Side-chain changes in a minibinder against a Dabb family protein

The binder covers a surface of a Flavobacteriales Dabb family protein where helices meet strands, and where leucine, isoleucine and tryptophan lie among charged and polar side chains. All structures and changes in binding here are computed, with nothing measured at the bench.

The target sequence is: MKKVLLLFAALTVVISCKESTNSAADFDPAFVHSVYIWLKNPDSADDREAFEASMEKFMSGTLYAKTKFLGTPPRATREIVDDTYTYNLIVTFASAEDQDSYQTEKSHLDFIKESNHLWDKIVIYDALGLPSD

The starting design, an 80-residue minibinder, is: MTVKEILRKLSLKEQKEELEKSKAILKKLKIKYLGEYPASQYGSRRPKNFKNEEERKELNKAIDIFLDISEVYEETKAAQ

Co-folded model of the target and the binder:
Amino acid sequence: MKKVLLLFAALTVVISCKESTNSAADFDPAFVHSVYIWLKNPDSADDREAFEASMEKFMSGTLYAKTKFLGTPPRATREIVDDTYTYNLIVTFASAEDQDSYQTEKSHLDFIKESNHLWDKIVIYDALGLPSD
Amino acid sequence: MTVKEILRKLSLKEQKEELEKSKAILKKLKIKYLGEYPASQYGSRRPKNFKNEEERKELNKAIDIFLDISEVYEETKAAQ
């Protein structure tokens, strides 16, 4: 009885650890969609809060985007580093077909509609992963 | 009469046709206003912004129409 319970406890711990590390280890390199967003009022706490709330809904609801990242620029100490944007969104897709399906996904369109009054401008860089050995 | 009420009077086939028309308009406007070009086809690729509120409203209207048609179509399809 005690030996069987200890084995179940060990298996439970392993399962829990596996679940807690899944997203950081699984960067999907197939198709990388990088978006840089400038807000009209980047110093407005209200505008940042509204943008981030809408982005959170999108990031939790998308079926097609695999790896998801939202960040802000650190203060640049080198002139070549562009820190003028407000947010960097990176999402990855398993394929170009998934990226196409993503373009009309409700969660993505809701984000565009909800937040685009906050945007000054955007820049998008798409990249296909190079083959790896 | 609301857009959804009009759409519900259409057959599933007619709703699908309207969905595809709306999707084409939406994709065209996303290229025009957000710079979501196919891989190399059009001019210079530069940061995009709306020139005025009319452009932003035009895109949002196309989003609303597409989402309304999509909702009604899925409801009708599920009822089949």

Each variant makes one change to the incumbent, the best binder so far, and is compared with it.

L59K replaces a leucine in the binder's third helix that only grazes target Ile112 and Asn116. Does it improve, impair or maintain binding? It is predicted to impair binding severely, and the variant cannot be placed on the target with confidence. The leucine's light contacts do not explain so large a loss, though burying a charge here may be costly.

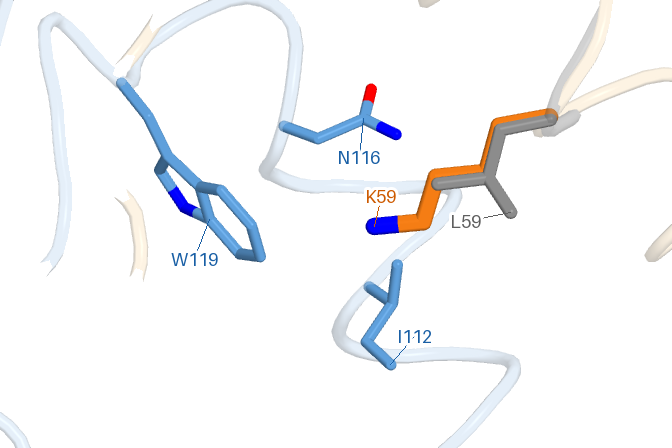
L59K is overlaid on the earlier pose, with the old side chain gray, the new one orange, and target Ile112, Asn116 and Trp119 blue. Dashes in these pictures mark polar contacts in a single prediction; the text counts only contacts that most of the models share.

Suppose L67N is introduced where the third helix rests against target Lys106 and Leu109. Is binding predicted to drop? Yes, it is. Asn67 forms a hydrogen bond to target Asp110, which apparently does not repay the loss of leucine's nonpolar packing.

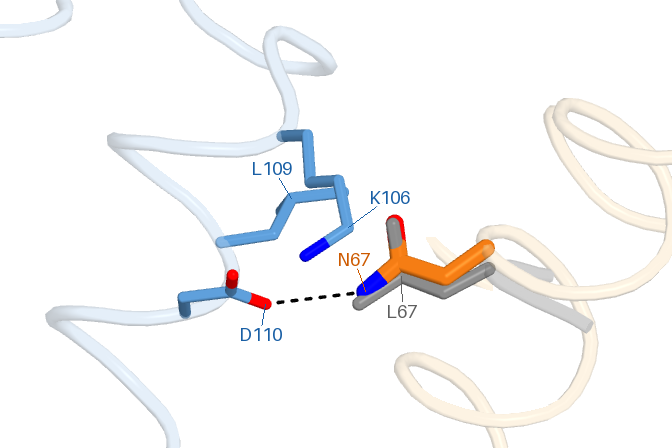
L67N is shown with target Lys106, Leu109 and Asp110.

Lys27, in the binder's second helix, makes a salt bridge with target Asp100. Can K27F out-bind the incumbent? No, the prediction is a tie, so the lysine stays. Phe27 lies against target Gln103 and Thr104, perhaps offsetting the loss of both the salt bridge and a backbone hydrogen bond between binder Lys48 and target Ile122.

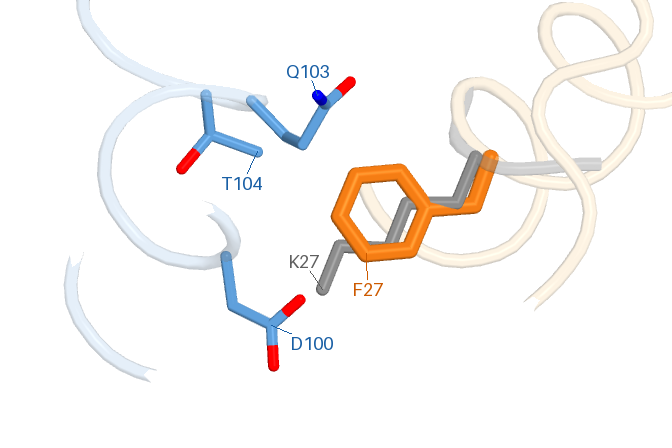
K27F is shown with target Asp100, Gln103 and Thr104.

Arg45, in the binder's loop between the second and third helices, has no lasting contact with the target. Is the R45G variant a weaker or stronger partner? Stronger, the prediction says, and it becomes the incumbent. Glycine makes no lasting contact either, and binder Lys48 loses its backbone bond to target Ile122, so contacts do not explain the gain. Greater loop freedom or less positive charge may help.

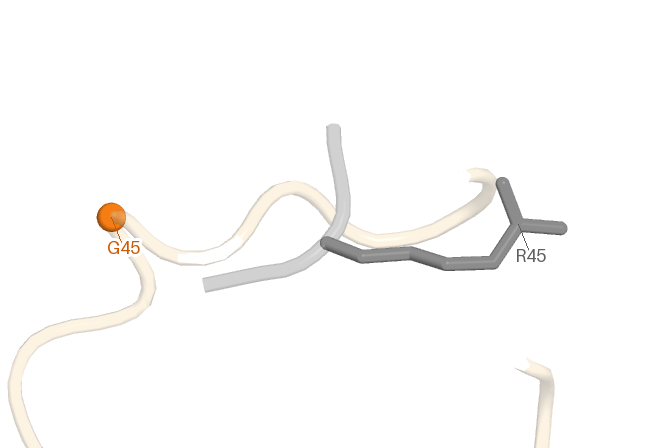
R45G is shown with the old binder on the new pose and no target residue near enough to draw.

Asp64, on the binder's third helix, forms a salt bridge with target Lys113. If D64Y were built, would it beat the incumbent? Probably not; it is predicted to fall far short. No reliable bound arrangement emerges, suggesting that the charge pair is an anchor that a bulky, neutral ring cannot replace.

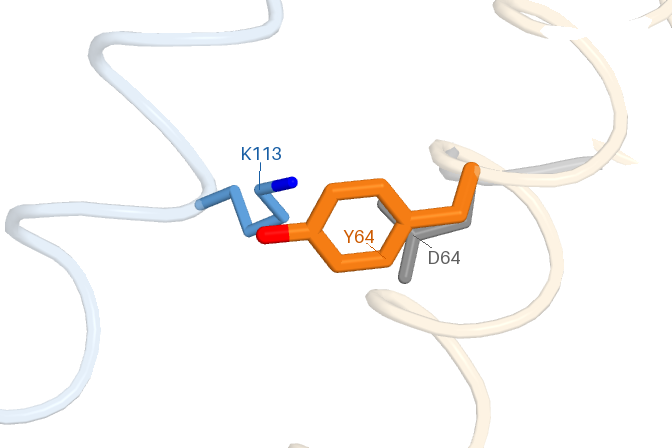
D64Y is overlaid on the earlier pose beside target Lys113.

A turn away, binder Asn60 leans on target Lys113 and hydrogen-bonds to target Asn116. Is the binder worse after N60Y? Yes, its computed binding is weaker. Tyr60 touches both residues but bonds to the Lys113 backbone instead. Binder Arg56 also leaves Asn116 and sits near the like charge of target Lys40, so the ring probably disrupts a compact polar arrangement.

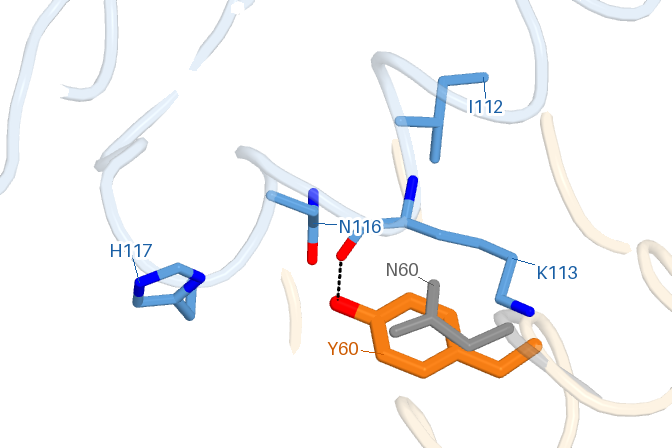
N60Y is shown with target Ile112, Lys113, Asn116 and His117.

Leu34, in the binder's second helix, nestles against target Ile112 and Trp119. Does L34F improve, impair or maintain binding? It is expected to maintain it, and leucine is kept. Phe34 holds both contacts and also reaches target Ile122. This hydrophobic patch seems to accept the ring without rewarding it.

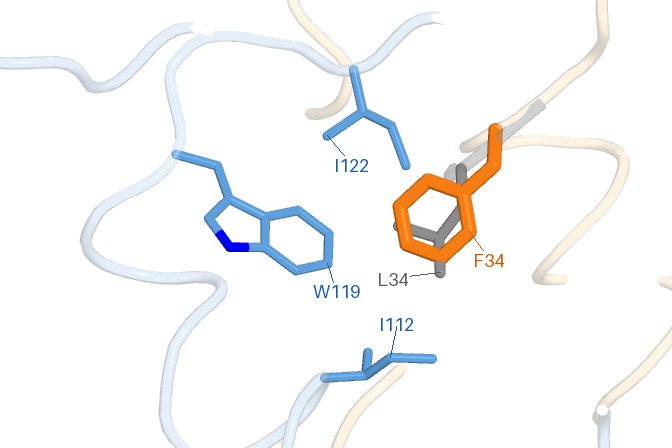
L34F is shown with target Ile112, Trp119 and Ile122.

Assume F66Y is made in the third helix, where the phenylalanine covers target Thr104 and Leu109. Is binding predicted to drop? No, it is predicted to stay level, and the incumbent stands. Tyr66 covers the same residues, suggesting that the ring does the work and the hydroxyl adds little.

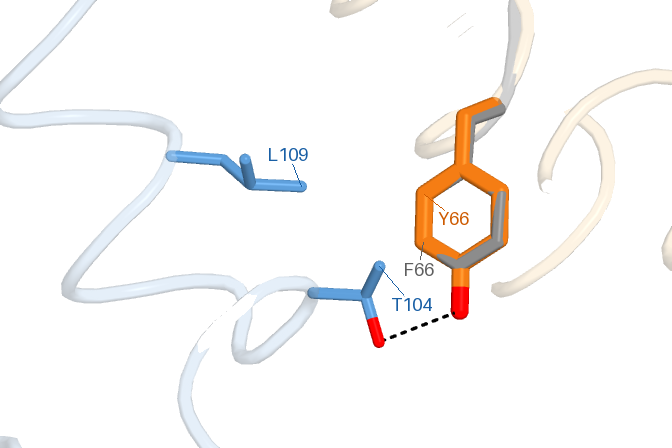
F66Y is shown with target Thr104 and Leu109.

N60Q lengthens the third-helix amide that touches target Lys113 and bonds to target Asn116. Can this variant out-bind the incumbent? No, it is predicted to fall short. Gln60 stays against Lys113 and bonds to its backbone, while binder Arg56 picks up a bond to Asn116. As with tyrosine, position 60 loses its own bond to Asn116, for which asparagine's length seems best suited.

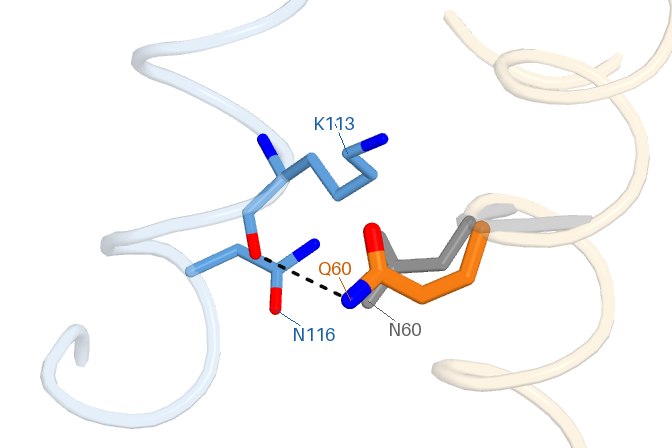
N60Q is shown with target Lys113 and Asn116.

Arg46, in the binder's loop, just brushes target Lys121. Does R46E make a weaker or stronger partner? A stronger one, as modelled, and the change is carried forward with R45G. Glu46 only skims target Ile122, but binder Pro47 now settles on Lys121 and binder Lys48 regains its backbone bond to Ile122. Reversing the charge plausibly eases the loop's approach to the target lysine.

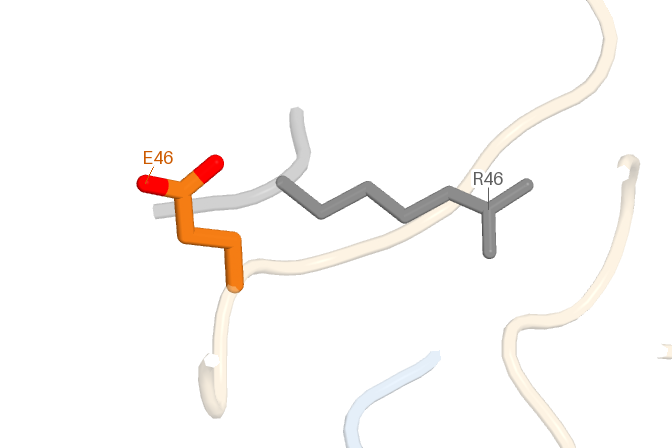
R46E is shown with the old binder on the new pose and no target residue within drawing range.

In this incumbent, second-helix Leu34 contacts target Ile112, Trp119 and Ile122. Would an L34W variant beat it? Probably not; predicted binding declines. Trp34 keeps Trp119 and Ile122 but loses Ile112, and binder Leu26 parts from target Leu109. Tryptophan seems too large for the patch, and new bonds from binder Asn49 to the target backbone at Trp119 and Asp120 do not compensate.

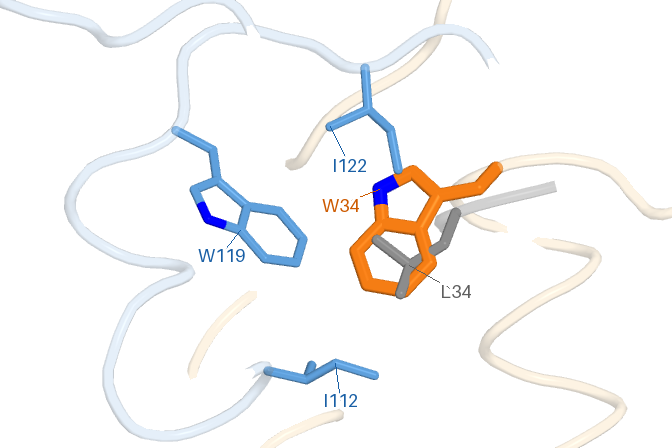
L34W is shown with target Ile112, Trp119 and Ile122.

Arg56, in the binder's third helix, lies along target Asn116 and His117. Does R56Q leave a worse binder than the incumbent? Yes, according to the prediction. Gln56 retains only His117, probably because the shorter side chain cannot span both residues.

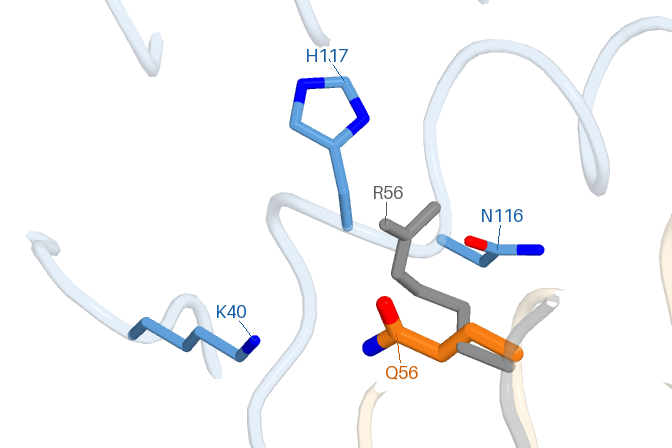
R56Q is shown with target Lys40, Asn116 and His117.

Lys48, in the binder's loop, pairs backbone to backbone with target Ile122. Does K48Q improve, impair or maintain binding? Modelled binding is maintained, and the change is not adopted. Gln48 loses the bond and only grazes target Asp120, so neither the lysine nor that bond appears essential alone.

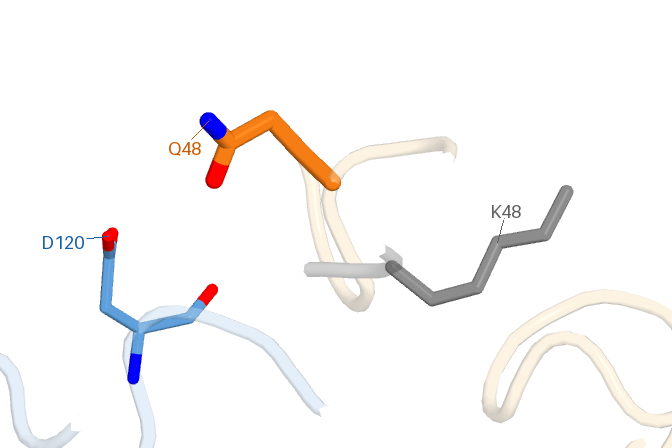
K48Q is shown near target Asp120, with the old binder on the new pose.

Suppose F50A removes the loop ring that rests on target Asn116. Is binding expected to fall? Yes, a drop is predicted. Ala50 scarcely reaches target Lys40, and the binder shifts. Binder Asn49 gains bonds to the target backbone, but binder Lys27 loses target Asp100, and binder Leu34 and Lys48 lose target Ile122. The ring probably braces the wider interface.

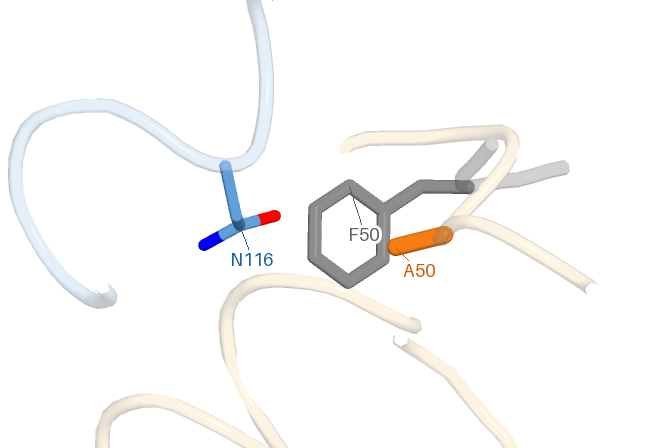
F50A is shown near target Asn116, with the old binder on the new pose.

Pro47, in the binder's loop, sits against Lys121 and Val123 on a target strand. Can P47E out-bind the incumbent? Yes, it is predicted to, and it joins R45G + R46E. Glu47 keeps both contacts and adds a salt bridge to Lys121, while binder Lys30 gains contact with target Leu109. Adding a complementary charge without sacrificing packing is the likely benefit.

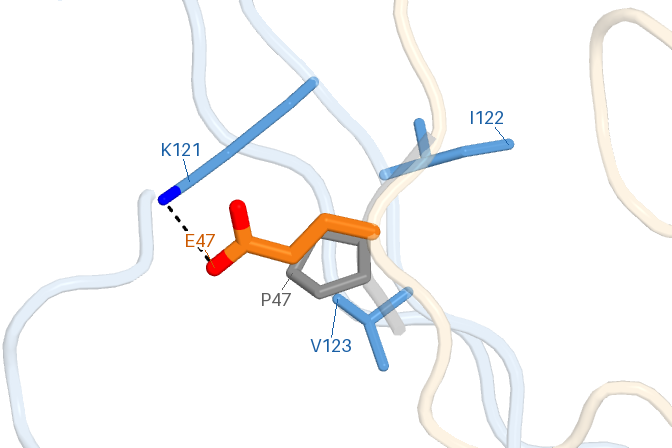
P47E is shown near target Lys121, Ile122 and Val123, with the old binder on the new pose.

Gly45 of the binder's loop now shares a backbone hydrogen bond with target Ile124. Is the G45W variant a weaker or stronger partner? Weaker, it appears from the prediction. Trp45 instead touches target Lys121 and bonds to it through its own backbone. The binder moves, its Lys48 gaining a salt bridge to target Asp120 while its Glu47 loses packing on Lys121 and its Lys30 leaves target Leu109. Bulk here seems to displace the loop.

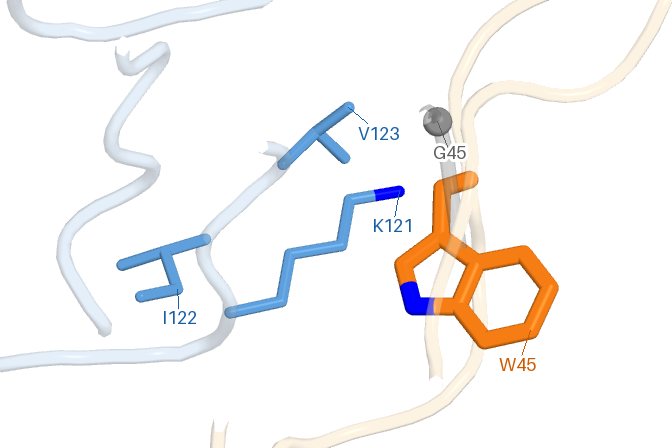
G45W is shown near target Lys121, Ile122 and Val123, with the old binder on the new pose.

Binder Asn49, in the same loop, leans on target Lys121. If N49L were built, would it beat the incumbent? Probably not; it is computed to fall short. Leu49 contacts target Asp120 and Lys121, but the binder shifts and its Glu47 loses both packing and salt bridge with Lys121. A nonpolar side chain seems poorly matched to this charged spot.

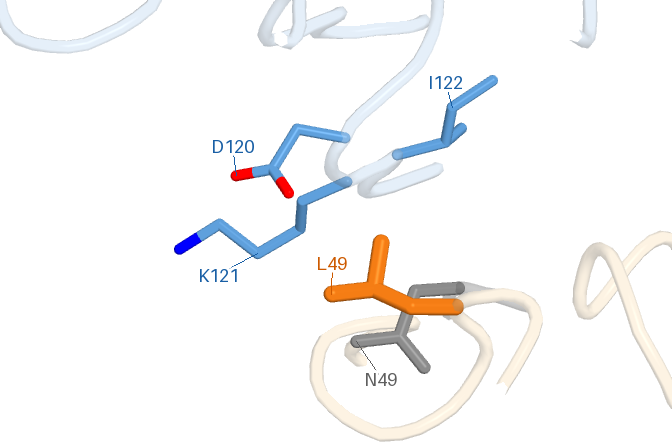
N49L is shown with target Asp120, Lys121 and Ile122.

Tyr42, earlier in the binder's loop, makes glancing contact with target Asp126 and Leu128. Is the binder worse after Y42P? No, it is predicted to bind better, and this variant becomes the incumbent. Pro42 has no persistent target contact, so the interface offers no direct explanation. Proline may restrict the loop to a favorable shape.

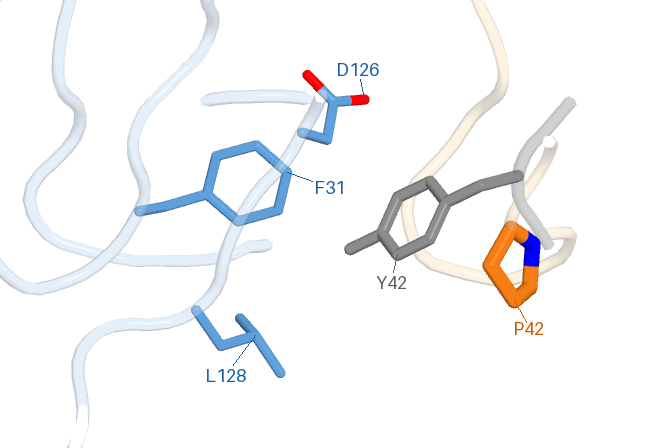
Y42P is shown with target Phe31, Asp126 and Leu128.

L59Y puts a ring in place of the third-helix leucine that lightly touches target Ile112 and Asn116. Does it improve, impair or maintain binding? It is predicted to impair binding greatly. Tyr59 touches the same residues just as lightly, but the binder repositions, gaining loop contacts on the target strand while its Leu26 and Lys30 lose target Leu109, and Lys30 its bond to target Gln103. Together with L59K, this suggests that seating the helices requires a modestly sized nonpolar residue here.

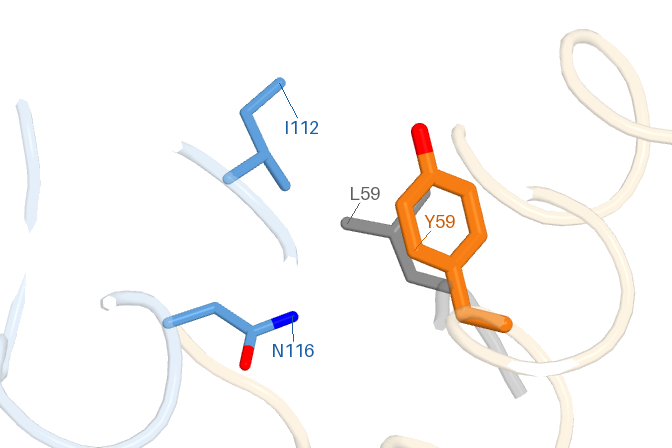
L59Y is shown with target Ile112 and Asn116.

The best design overall carries Y42P + R45G + R46E + P47E. It is predicted to bind far better than the start, and its interface is modelled with confidence.

Its sequence is: MTVKEILRKLSLKEQKEELEKSKAILKKLKIKYLGEYPASQPGSGEEKNFKNEEERKELNKAIDIFLDISEVYEETKAAQ

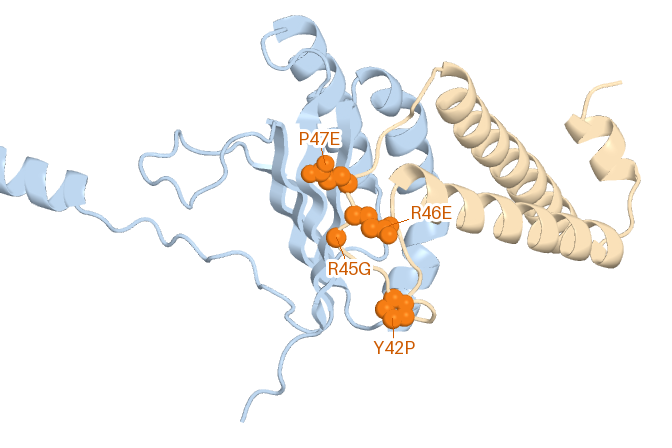
The final complex shows the target in pale blue and the binder in pale orange, with side chains that differ from the start as orange spheres.

Against this target, the predictions favor a nonpolar helical face, with binder Leu26, Leu34, Ile63, Phe66 and Leu67 covering the patch formed by target Leu109, Ile112, Trp119 and Ile122. Phenylalanine is tolerated at binder position 34 and tyrosine at 66, while position 59 does best with leucine despite its slight contact. Beside that face, they favor binder Asp64 paired with target Lys113, the short amide of binder Asn60 bonded to target Asn116, and the binder's long Arg56 and aromatic Phe50 resting on that same asparagine.

In the binder's loop, the predictions favor proline at 42, glycine at 45, asparagine at 49, and glutamates at 46 and 47, the latter pairing with target Lys121. They disfavor tryptophan at binder positions 34 and 45, charge or extra bulk at 59, longer side chains at 60, shorter ones at 50 and 56, leucine at 49, a small polar residue at 67, and replacing the acid at 64 with a ring.